# Mutating a minibinder against an HD/PDEase domain protein

The target, an HD/PDEase domain-containing protein from a Bacillota bacterium: MSRTSALQLVRELYGTQRREGLEKYSAQHPLDVVQYCFLHLEPDNLRVMRMLNVALLHDVVEDYLQEGYTLEKVQAVVGLRPQEAMLLNLLTRKKDQEEGYLPGIFAVEEAARIKLADRIANCRDLLAWVRQAQGFPEKARHIYEKYRRENELIFDLVQEHYSEQMVDPSHPICQQIQLLKEDTAELERLYAQYVGV

The starting binder, 78 residues long: RRRDDDDEDEALLELSNRFVRLLFKYLRRIVRRFSGSSGDDDDADDEEYAELIDELFDLFDEYDDALRRAERRDRRRD

The two are predicted to dock like this:
């Protein structure tokens, strides 16, 4: 069986589904995550490909486990390098490890950058949903409340692990945190506007 | 010999930069369609969209293949 690239697998699995509340295909989310991973150029090609593969595939195990896409299946189909599989494993939520999920991710810089990119993409999708609806639908409110809590923890973890890198405004994590803080603040403003608290 | 490796590594970085820039072009076109009304010139947009996606796939595959070749090169020399 020939190898399937990460991008090909994403298209095969996500390509016909639409994201809830948006005129956007589900395959677009993995590409959005890649966009926010690479806010400036990376000189290390192995890091670039590692982050591309993992960002593209970060939800595949969670979303397609019932269709047989375990971590091992994804690794075999795509030909993931061991470090790529390790990062993908960190980014995959597990029911019995919820408290350690974000701390485990943010202990590894590349996983942290991918998670920040994922959260930025999801916050922007939520913003688009709220703006298009001109309101805060009930499901969007629940998602906002989750992100408000988790983003606070994310900001704390970034300060704990990456404060030295944050002194450089061109560092990818610094740029990602700036975007996420702006989006979090805008969500809070819209929440106050439409929900009233 | 080392210069050949450096040239190949530079070409690899260039491929990754091209991929990221093409991705930004693709995503900006999607955002425009998402933010604007649907229906206006949809068939022309769909064809251009399909071409961008095909180009993204080709470039990703080219970069992935080139990087795997460089990895095999490096293992042979070690």
């Amino acid at each position: 069986m020939s190898r399937t690239s990460a991008l090909q697998l994403v298209r095969e699995l996500y390509g016909t589904q639409r994201r809830e509340g948006l005129e956007k295909y589900s395959a677009q989310h993995p590409l959005d995550v890649v966009q926010y991973c690479f806010l400036h150029l990376e000189p290390d090609n192995l890091r670039v490909m590692r982050m591309l593969n993992v960002a593209l595939l970060h939800d595949v195990v969670e979303d397609y486990l019932q269709e047989g896409y375990t971590l091992e299946k994804v690794q075999a189909v795509v030909g993931l390098r061991p470090q790529e599989a390790m990062l993908l494993n960190l980014l995959t939520r597990k029911k019995d490890q919820e408290e350690g999920y974000l701390p485990g991710i943010f202990a590894v810089e590349e996983a942290a950058r991918i998670k920040l990119a994922d959260r930025i993409a999801n916050c922007r999708d939520l913003l688009a949903w709220v703006r298009q609806a001109q309101g805060f639908p009930e499901k969007a409110r629940h998602i906002y409340e989750k992100y408000r809590r988790e983003n606070e923890l994310i900001f704390d973890l970034v300060q704990e692990h990456y404060s030295e890198q944050m002194v450089d405004p061109s560092h990818p994590i610094c740029q990602q945190i700036q975007l996420l803080k702006e989006d979090t603040a805008e969500l809070e403003r819209l929440y106050a506007q439409y929900v009233g608290v | 010999r080392r210069r050949d490796d450096d040239d190949e590594d530079e070409a690899l970085l260039e491929l990754s930069n091209r991929f990221v820039r093409l991705l930004f072009k693709y995503l900006r076109r999607i955002v425009r369609r998402f933010s604007g009304s649907s229906g206006d010139d949809d068939d022309a947009d769909d064809e251009e969209y399909a071409e961008l996606i095909d180009e993204l796939f080709d470039l990703f595959d080219e970069y992935d293949d080139a990087l795997r070749r460089a990895e095999r090169r490096d293992r042979r020399r070690d």

Two binder helices lie across a largely helical site. The first meets target residues including L31, V34 and Q35. The second covers target L7, M49 and L52, with the arginines R3, R11 and R81 around the edges.

Every structure and binding outcome here is computed, and none is measured. Each trial modifies the running best, which begins as the starting binder.

## Trial 1: F19→A

Binder F19, in the first helix, rests against target L52. Is the F19→A variant predicted to bind more strongly than the running best, or more weakly?

Result: More weakly. The variant cannot be placed on the target with confidence. Alanine probably leaves a gap where the ring covered a hydrophobic surface.

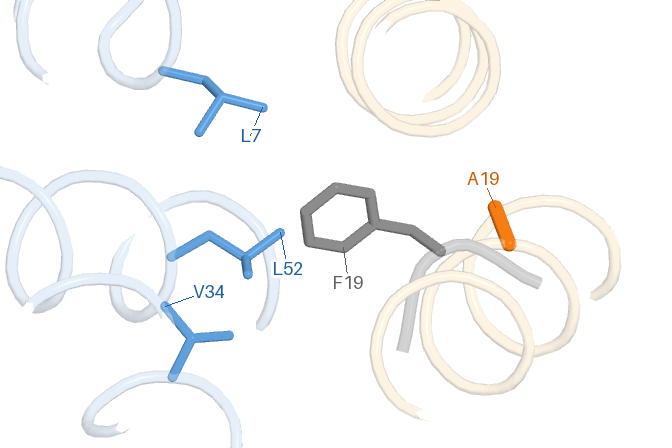
F19→A overlaid on the earlier pose near L7, V34 and L52, with the old side chain gray, the new one orange and target residues blue. Throughout, dashed lines are the polar contacts of just the one model drawn; the text counts only contacts that most of the models share.

## Trial 2: L13→F

Binder L13, in the first helix, only grazes target N45. If built, would L13→F be expected to outbind the running best?

Result: Most likely, yes, and it is carried forward. The phenylalanine settles against target P43. Aromatic rings pair well with proline, which may explain the gain.

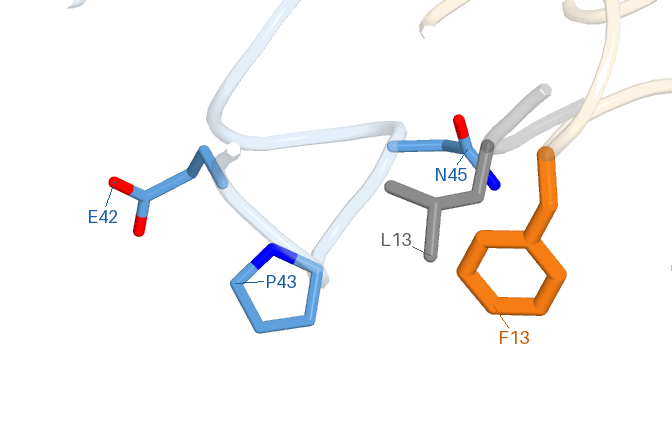
L13→F beside target E42, P43 and N45.

## Trial 3: V31→A

Binder V31, in the first helix, has no consistent contact with the target. How does V31→A rate for predicted binding?

Result: Harmful, most likely. Alanine makes no consistent contact either, so the contacts don't explain the loss.

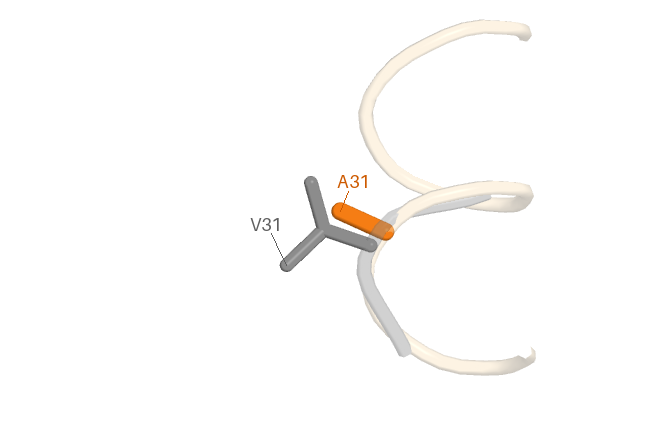
V31→A, with no target residue near enough to draw.

## Trial 4: F24→I

Binder F24, in the first helix, lies against target Q35. Does F24→I leave the modelled target held more firmly?

Result: No, less firmly. Isoleucine loses touch with the target. It is still hydrophobic, but seems to lack the ring's reach.

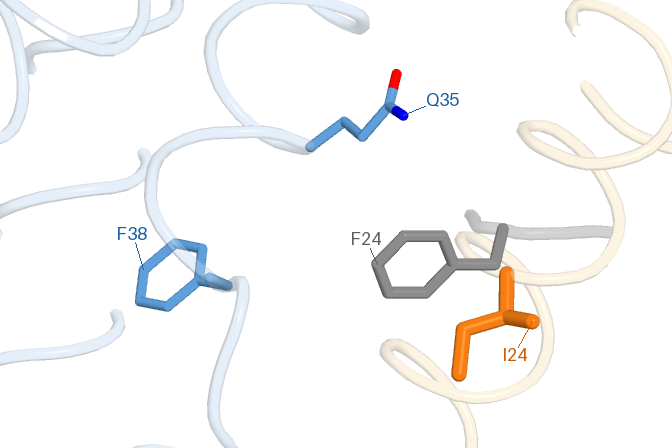
F24→I near target Q35 and F38.

## Trial 5: F57→I

Binder F57, in the second helix, sits against target L7, Q8 and R11. Should we expect F57→I to boost binding?

Result: Yes, a boost is predicted, and I57 joins F13 in the running best. Isoleucine keeps the same partners. Elsewhere, binder D45 gains a backbone hydrogen bond to target Y25, while binder D46 meets target T16 and forms a salt bridge with R18. The smaller side chain may let the helix seat more closely.

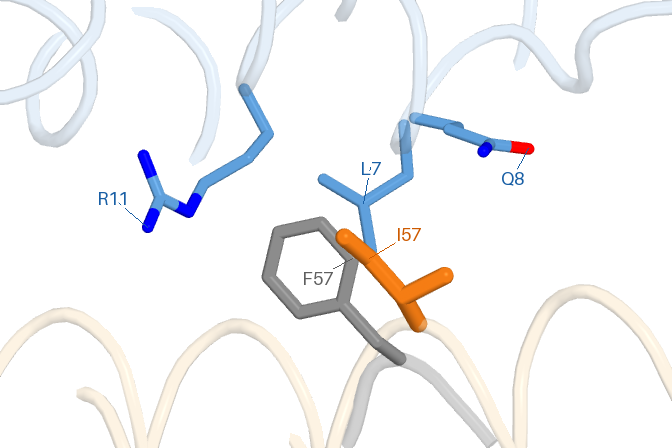
F57→I against target L7, Q8 and R11.

## Trial 6: F34→R

Binder F34, late in the first helix, now leans on target Y25. Does F34→R make a stronger or a weaker predicted binder?

Result: Neither; it is about equivalent, so F34 stays. Arginine lies against target E23 instead. Binder L27 picks up target Q28, while binder D46 slips off Y25. The gains and losses may cancel.

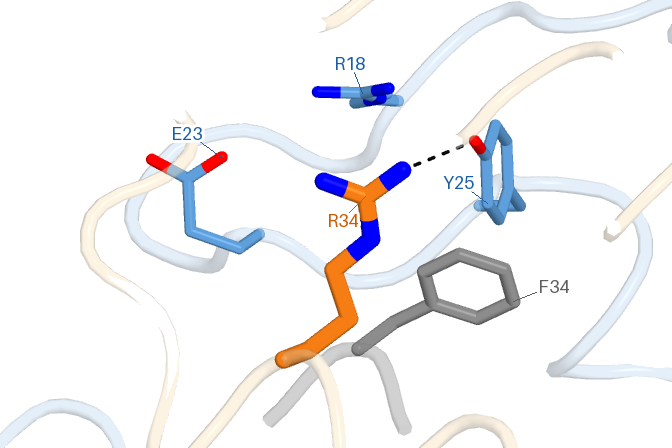
F34→R near target R18, E23 and Y25.

## Trial 7: A50→F

Binder A50, in the second helix, just brushes target R11. Would an A50→F variant be expected to beat the running best?

Result: Probably not; they'd be even. The ring reaches target R11, G15 and T16, but covering this fairly polar patch apparently adds little.

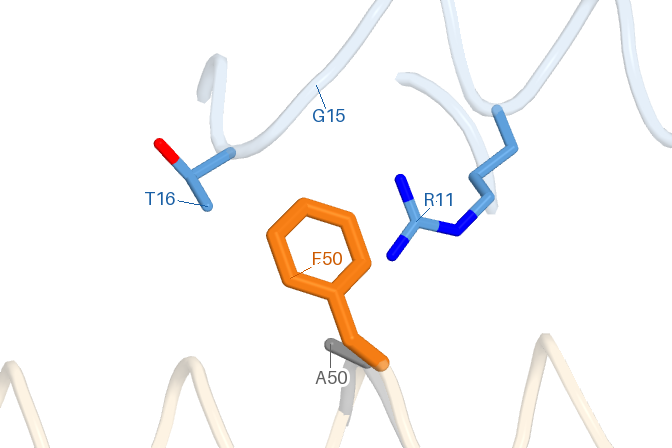
A50→F beside target R11, G15 and T16.

## Trial 8: F34→Y

This mutation adds a hydroxyl to binder F34, the ring resting on target Y25. How does F34→Y rate for predicted binding?

Result: Neutral, most likely. Tyrosine keeps Y25 and adds target E23 and K24. As with arginine, another large side chain seems to serve about equally well.

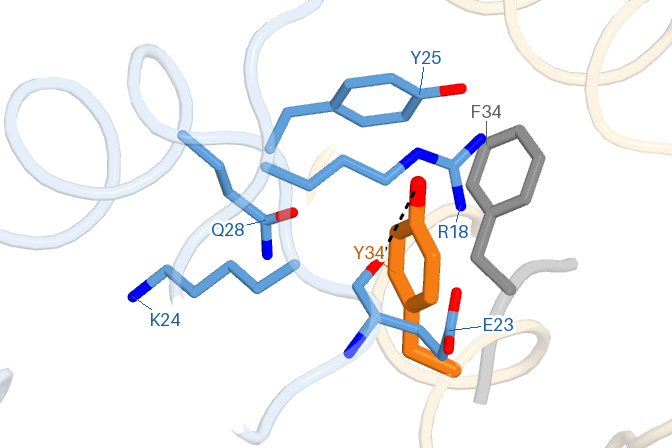
F34→Y near target E23, K24 and Y25, with the old binder overlaid on the new pose.

## Trial 9: L67→V

Binder L67, in the second helix, touches target N45, L46 and M49. Is the target predicted to be held more firmly with L67→V?

Result: No, about as firmly. Valine keeps only M49, and binder D45 loses its backbone hydrogen bond to target Y25. Leucine's extra reach appears dispensable, though L67 stays.

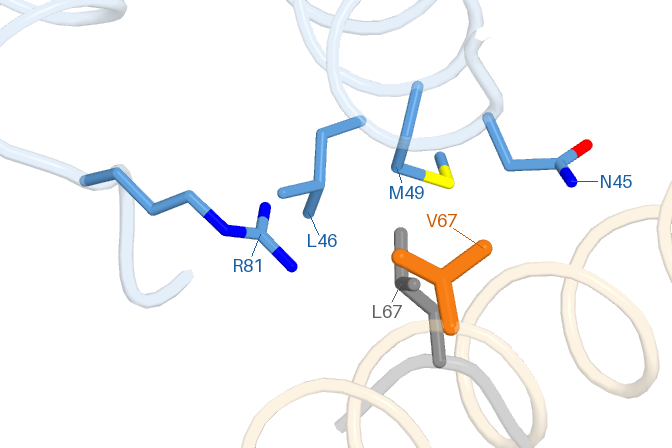
L67→V near target N45, L46, M49 and R81.

## Trial 10: Y49→V/D64→W/D65→W/R68→K

These mutations all fall in the second helix. Binder Y49 rests on target Y25. Binder D64 and D65 form salt bridges with target R3, and D64 also touches M49. Binder R68 lies against target R3, near R81, and hydrogen bonds to the backbone of V78 and G79. Should we expect the set to boost binding?

Result: No, expect a steep decline, with no reliable pose. Trading two acids for bulky tryptophans beside R3 is a plausible cause, but no single mutation can be blamed.

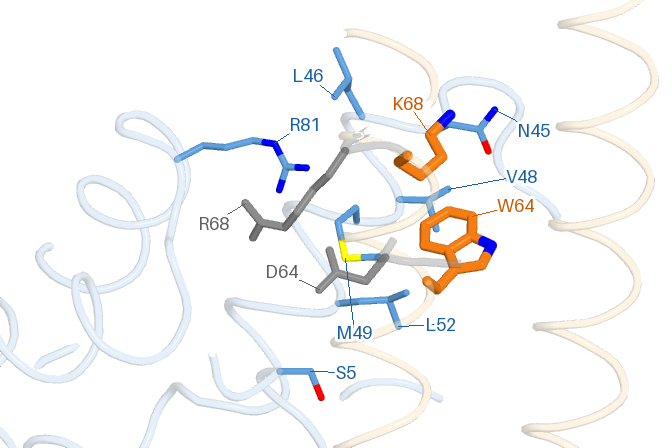
D64→W and R68→K overlaid on the earlier pose, near target residues including N45, M49 and R81.

## Trial 11: Y49→L/I57→W/L67→S/E71→G

Along the second helix, binder Y49 touches target Y25, I57 meets L7, Q8 and R11, and L67 meets N45, L46 and M49. Binder E71 touches target L46 and pairs with R81. Is this variant predicted to be a stronger binder or a weaker one?

Result: A far weaker one, and its placement is uncertain. Tryptophan may crowd a spot that suits isoleucine, while glycine removes a salt bridge and could loosen the helix. The effects cannot be separated.

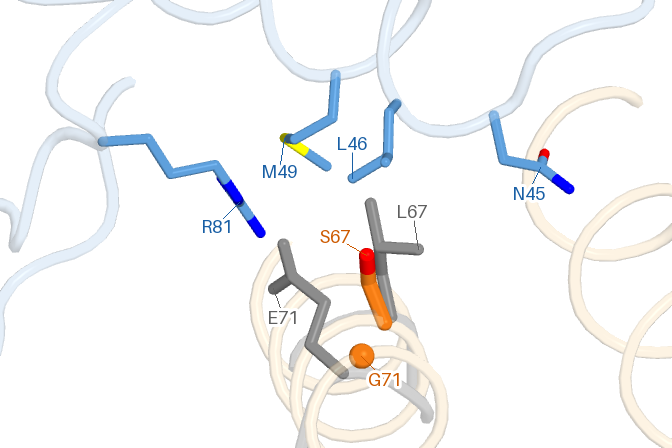
L67→S and E71→G overlaid on the earlier pose, near target N45, L46, M49 and R81.

## Trial 12: F60→R

Binder F60, midway along the second helix, nestles among target S5, A6, L7, M49, L52 and L56. Would F60→R be expected to outbind the running best?

Result: Probably not; it would fall far short. No convincing pose emerges, likely because burying a charge in this mostly hydrophobic pocket is costly.

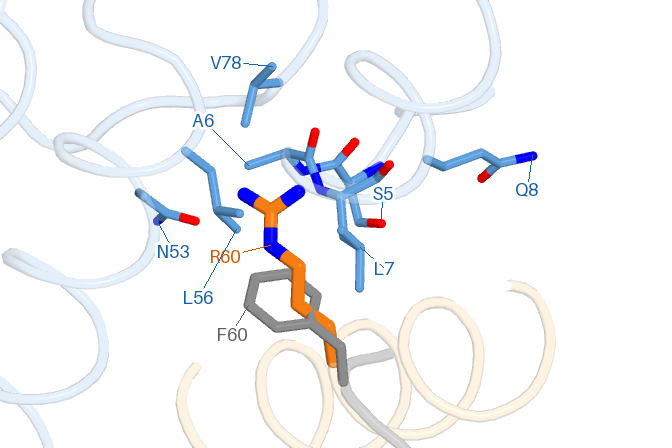
F60→R overlaid on the earlier pose, among target residues including A6, L7, N53 and L56.

## Trial 13: R21→K

Binder R21, in the first helix, has no lasting target contact. How does R21→K rate for predicted binding?

Result: Neutral, most likely. Lysine preserves the charge and likewise stays clear of the target, although binder F13 picks up target L41. R21 stays.

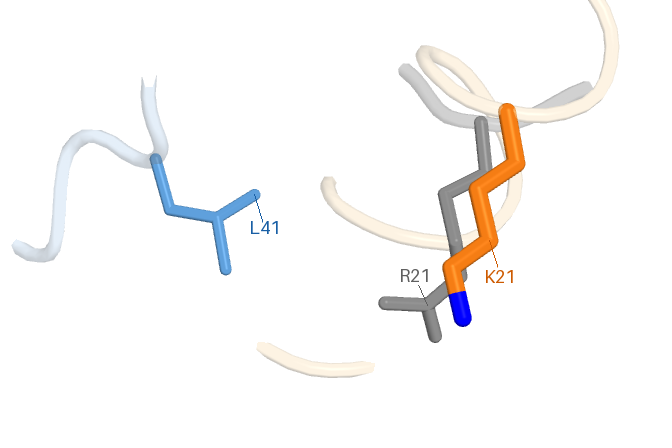
R21→K near target L41.

## Trial 14: Y26→M/L27→F/F60→Y/Y63→F

In the first helix, binder Y26 now has no consistent contact, and L27 touches target L31 and Q35. In the second, binder F60 fills the pocket by target L7 and L56. Binder Y63 lies on target N45, V48, M49 and L52, hydrogen bonding to N45. Does this combination leave the modelled target held more firmly?

Result: Yes, more firmly, and all four mutations are carried forward. Binder Y60 keeps the pocket contacts and adds hydrogen bonds to the side chain and backbone of target N53. Binder F27 reaches target L31, V34 and L52. Binder F63 keeps its packing without the hydrogen bond, and M26 remains out of contact.

Nearby, binder F24 moves from target Q35 to F38 and L41, and binder R21 also meets L41. Binder F19 and L23 leave target L52 and V34, respectively. The new hydrogen bonds and rearranged hydrophobic packing could both help, but the credit belongs to the set.

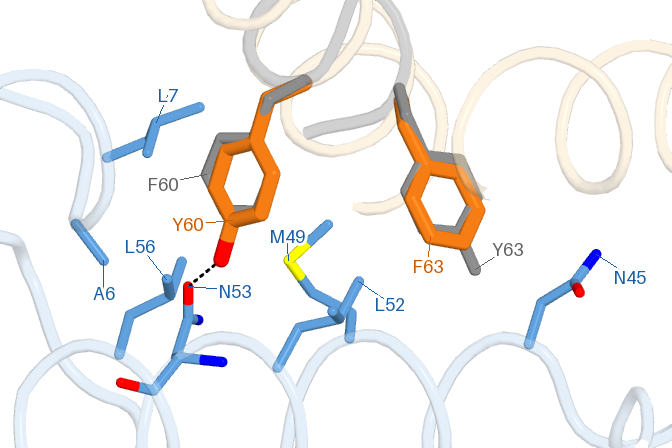
F60→Y and Y63→F among target residues including N45, M49, L52 and N53.

## Trial 15: I30→R

Binder I30, in the first helix, lightly touches target Q28 and L31. Should we expect I30→R to boost binding?

Result: No, expect a large decline. Arginine forms salt bridges with target D32 and D125, but also presses against Q28 and the positively charged K24. The pose shifts, and binder R21 and F24 lose their hold on the target's F38/L41 patch. The salt bridges apparently cannot pay for the repulsion and displacement.

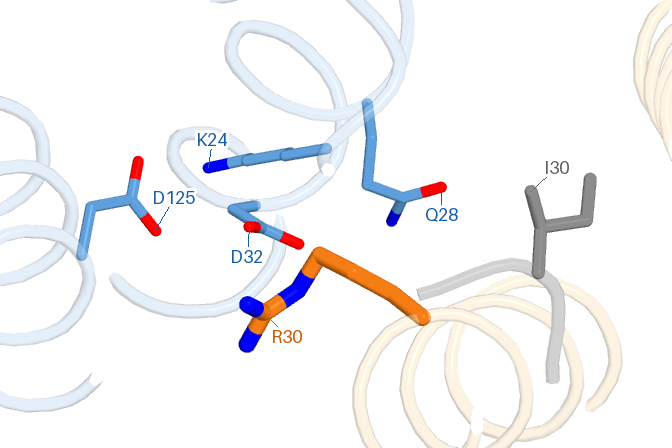
I30→R near target K24, Q28, D32 and D125, with the old binder overlaid on the new pose.

## Trial 16: F34→A

Binder F34 still rests on target Y25. Is the F34→A variant predicted to bind more strongly or more weakly?

Result: Far more weakly. Alanine only skims target E23. Binder R21 and F24 lose the F38/L41 patch, while N17, F19 and L23 find new contacts. Since arginine and tyrosine were tolerated on an earlier running best, this position seems to need size more than a particular chemistry.

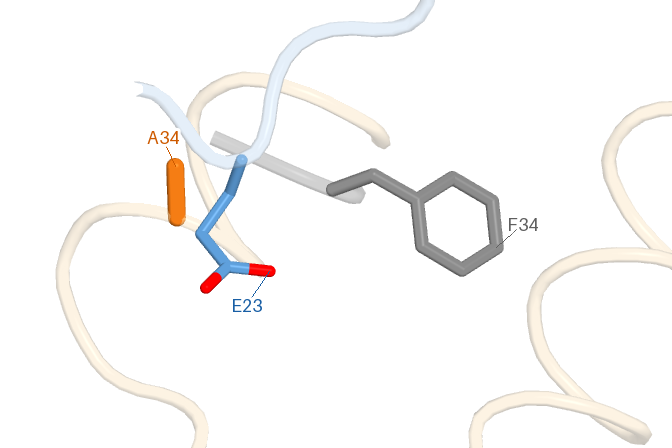
F34→A near target E23, with the old binder overlaid on the new pose.

## Trial 17: R68→E

Binder R68, in the second helix, lies against target R3, close to the similarly charged R81, and hydrogen bonds to the backbone of G79. Would R68→E be expected to beat the running best?

Result: Probably not; it would fall short. Glutamate makes no lasting contact, and binder Y60 loses target L56. Arginine's reach and its hydrogen bond to a backbone carbonyl, which glutamate cannot donate, seem to outweigh the charge repulsion.

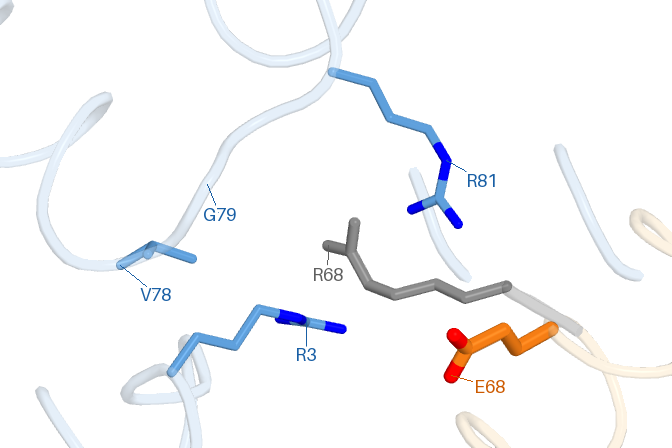
R68→E near target R3, V78, G79 and R81.

## Trial 18: D41→E

Binder D41 sits in the loop between the helices, without consistent target contact. How does D41→E rate for predicted binding?

Result: Neutral, most likely, so D41 stays. Glutamate keeps the charge and also remains off the target. Binder Y49 gains a hydrogen bond to target Q28, to no evident benefit.

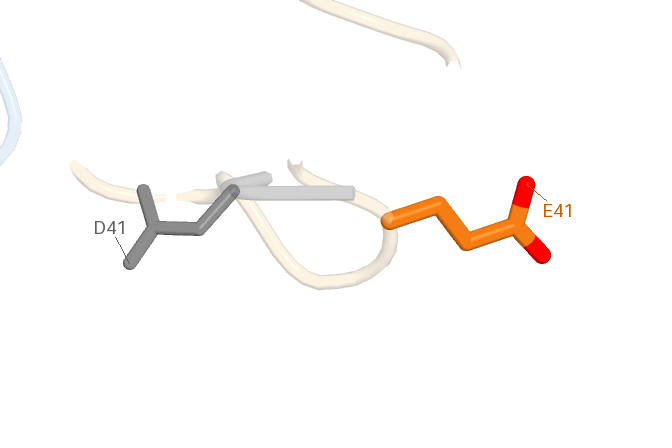
D41→E with the old binder overlaid on the new pose and no target residue near enough to draw.

## What this target wants

The best design overall comes from trial 14 and carries L13→F/Y26→M/L27→F/F57→I/F60→Y/Y63→F. It is predicted to bind far better than the starting binder, with a confidently modelled interface.

Its sequence: RRRDDDDEDEALFELSNRFVRLLFKMFRRIVRRFSGSSGDDDDADDEEYAELIDELIDLYDEFDDALRRAERRDRRRD

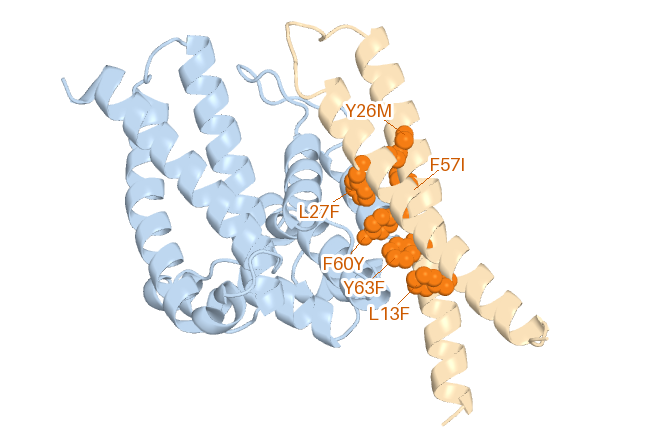
The final complex, with the target pale blue, the binder pale orange and side chains changed from the start as orange spheres.

The predictions favor an aromatic core. Binder Y60 fills the pocket by target L7, M49, L52 and L56 while hydrogen bonding to N53. Binder F24, F27 and F63 cover the adjoining hydrophobic surface, all touching target L52.

Around that core, they favor isoleucine over phenylalanine at binder position 57, a large side chain at 34, and arginine over glutamate at 68. They also prefer F13 to leucine and, in earlier trials, F19 and V31 to alanine, although only V31 of these touches the target in the final model.

At the rim, binder acids meet target arginines: D46 with R18, D54 with R11, D64 and D65 with R3, and E71 with R81. These look worth keeping, though none was mutated alone.

The predictions argue against arginine at binder positions 30 and 60, and against shrinking F24 or F34. Extra contacts alone, as with A50→F or the salt bridges of I30→R, do not guarantee better predicted binding.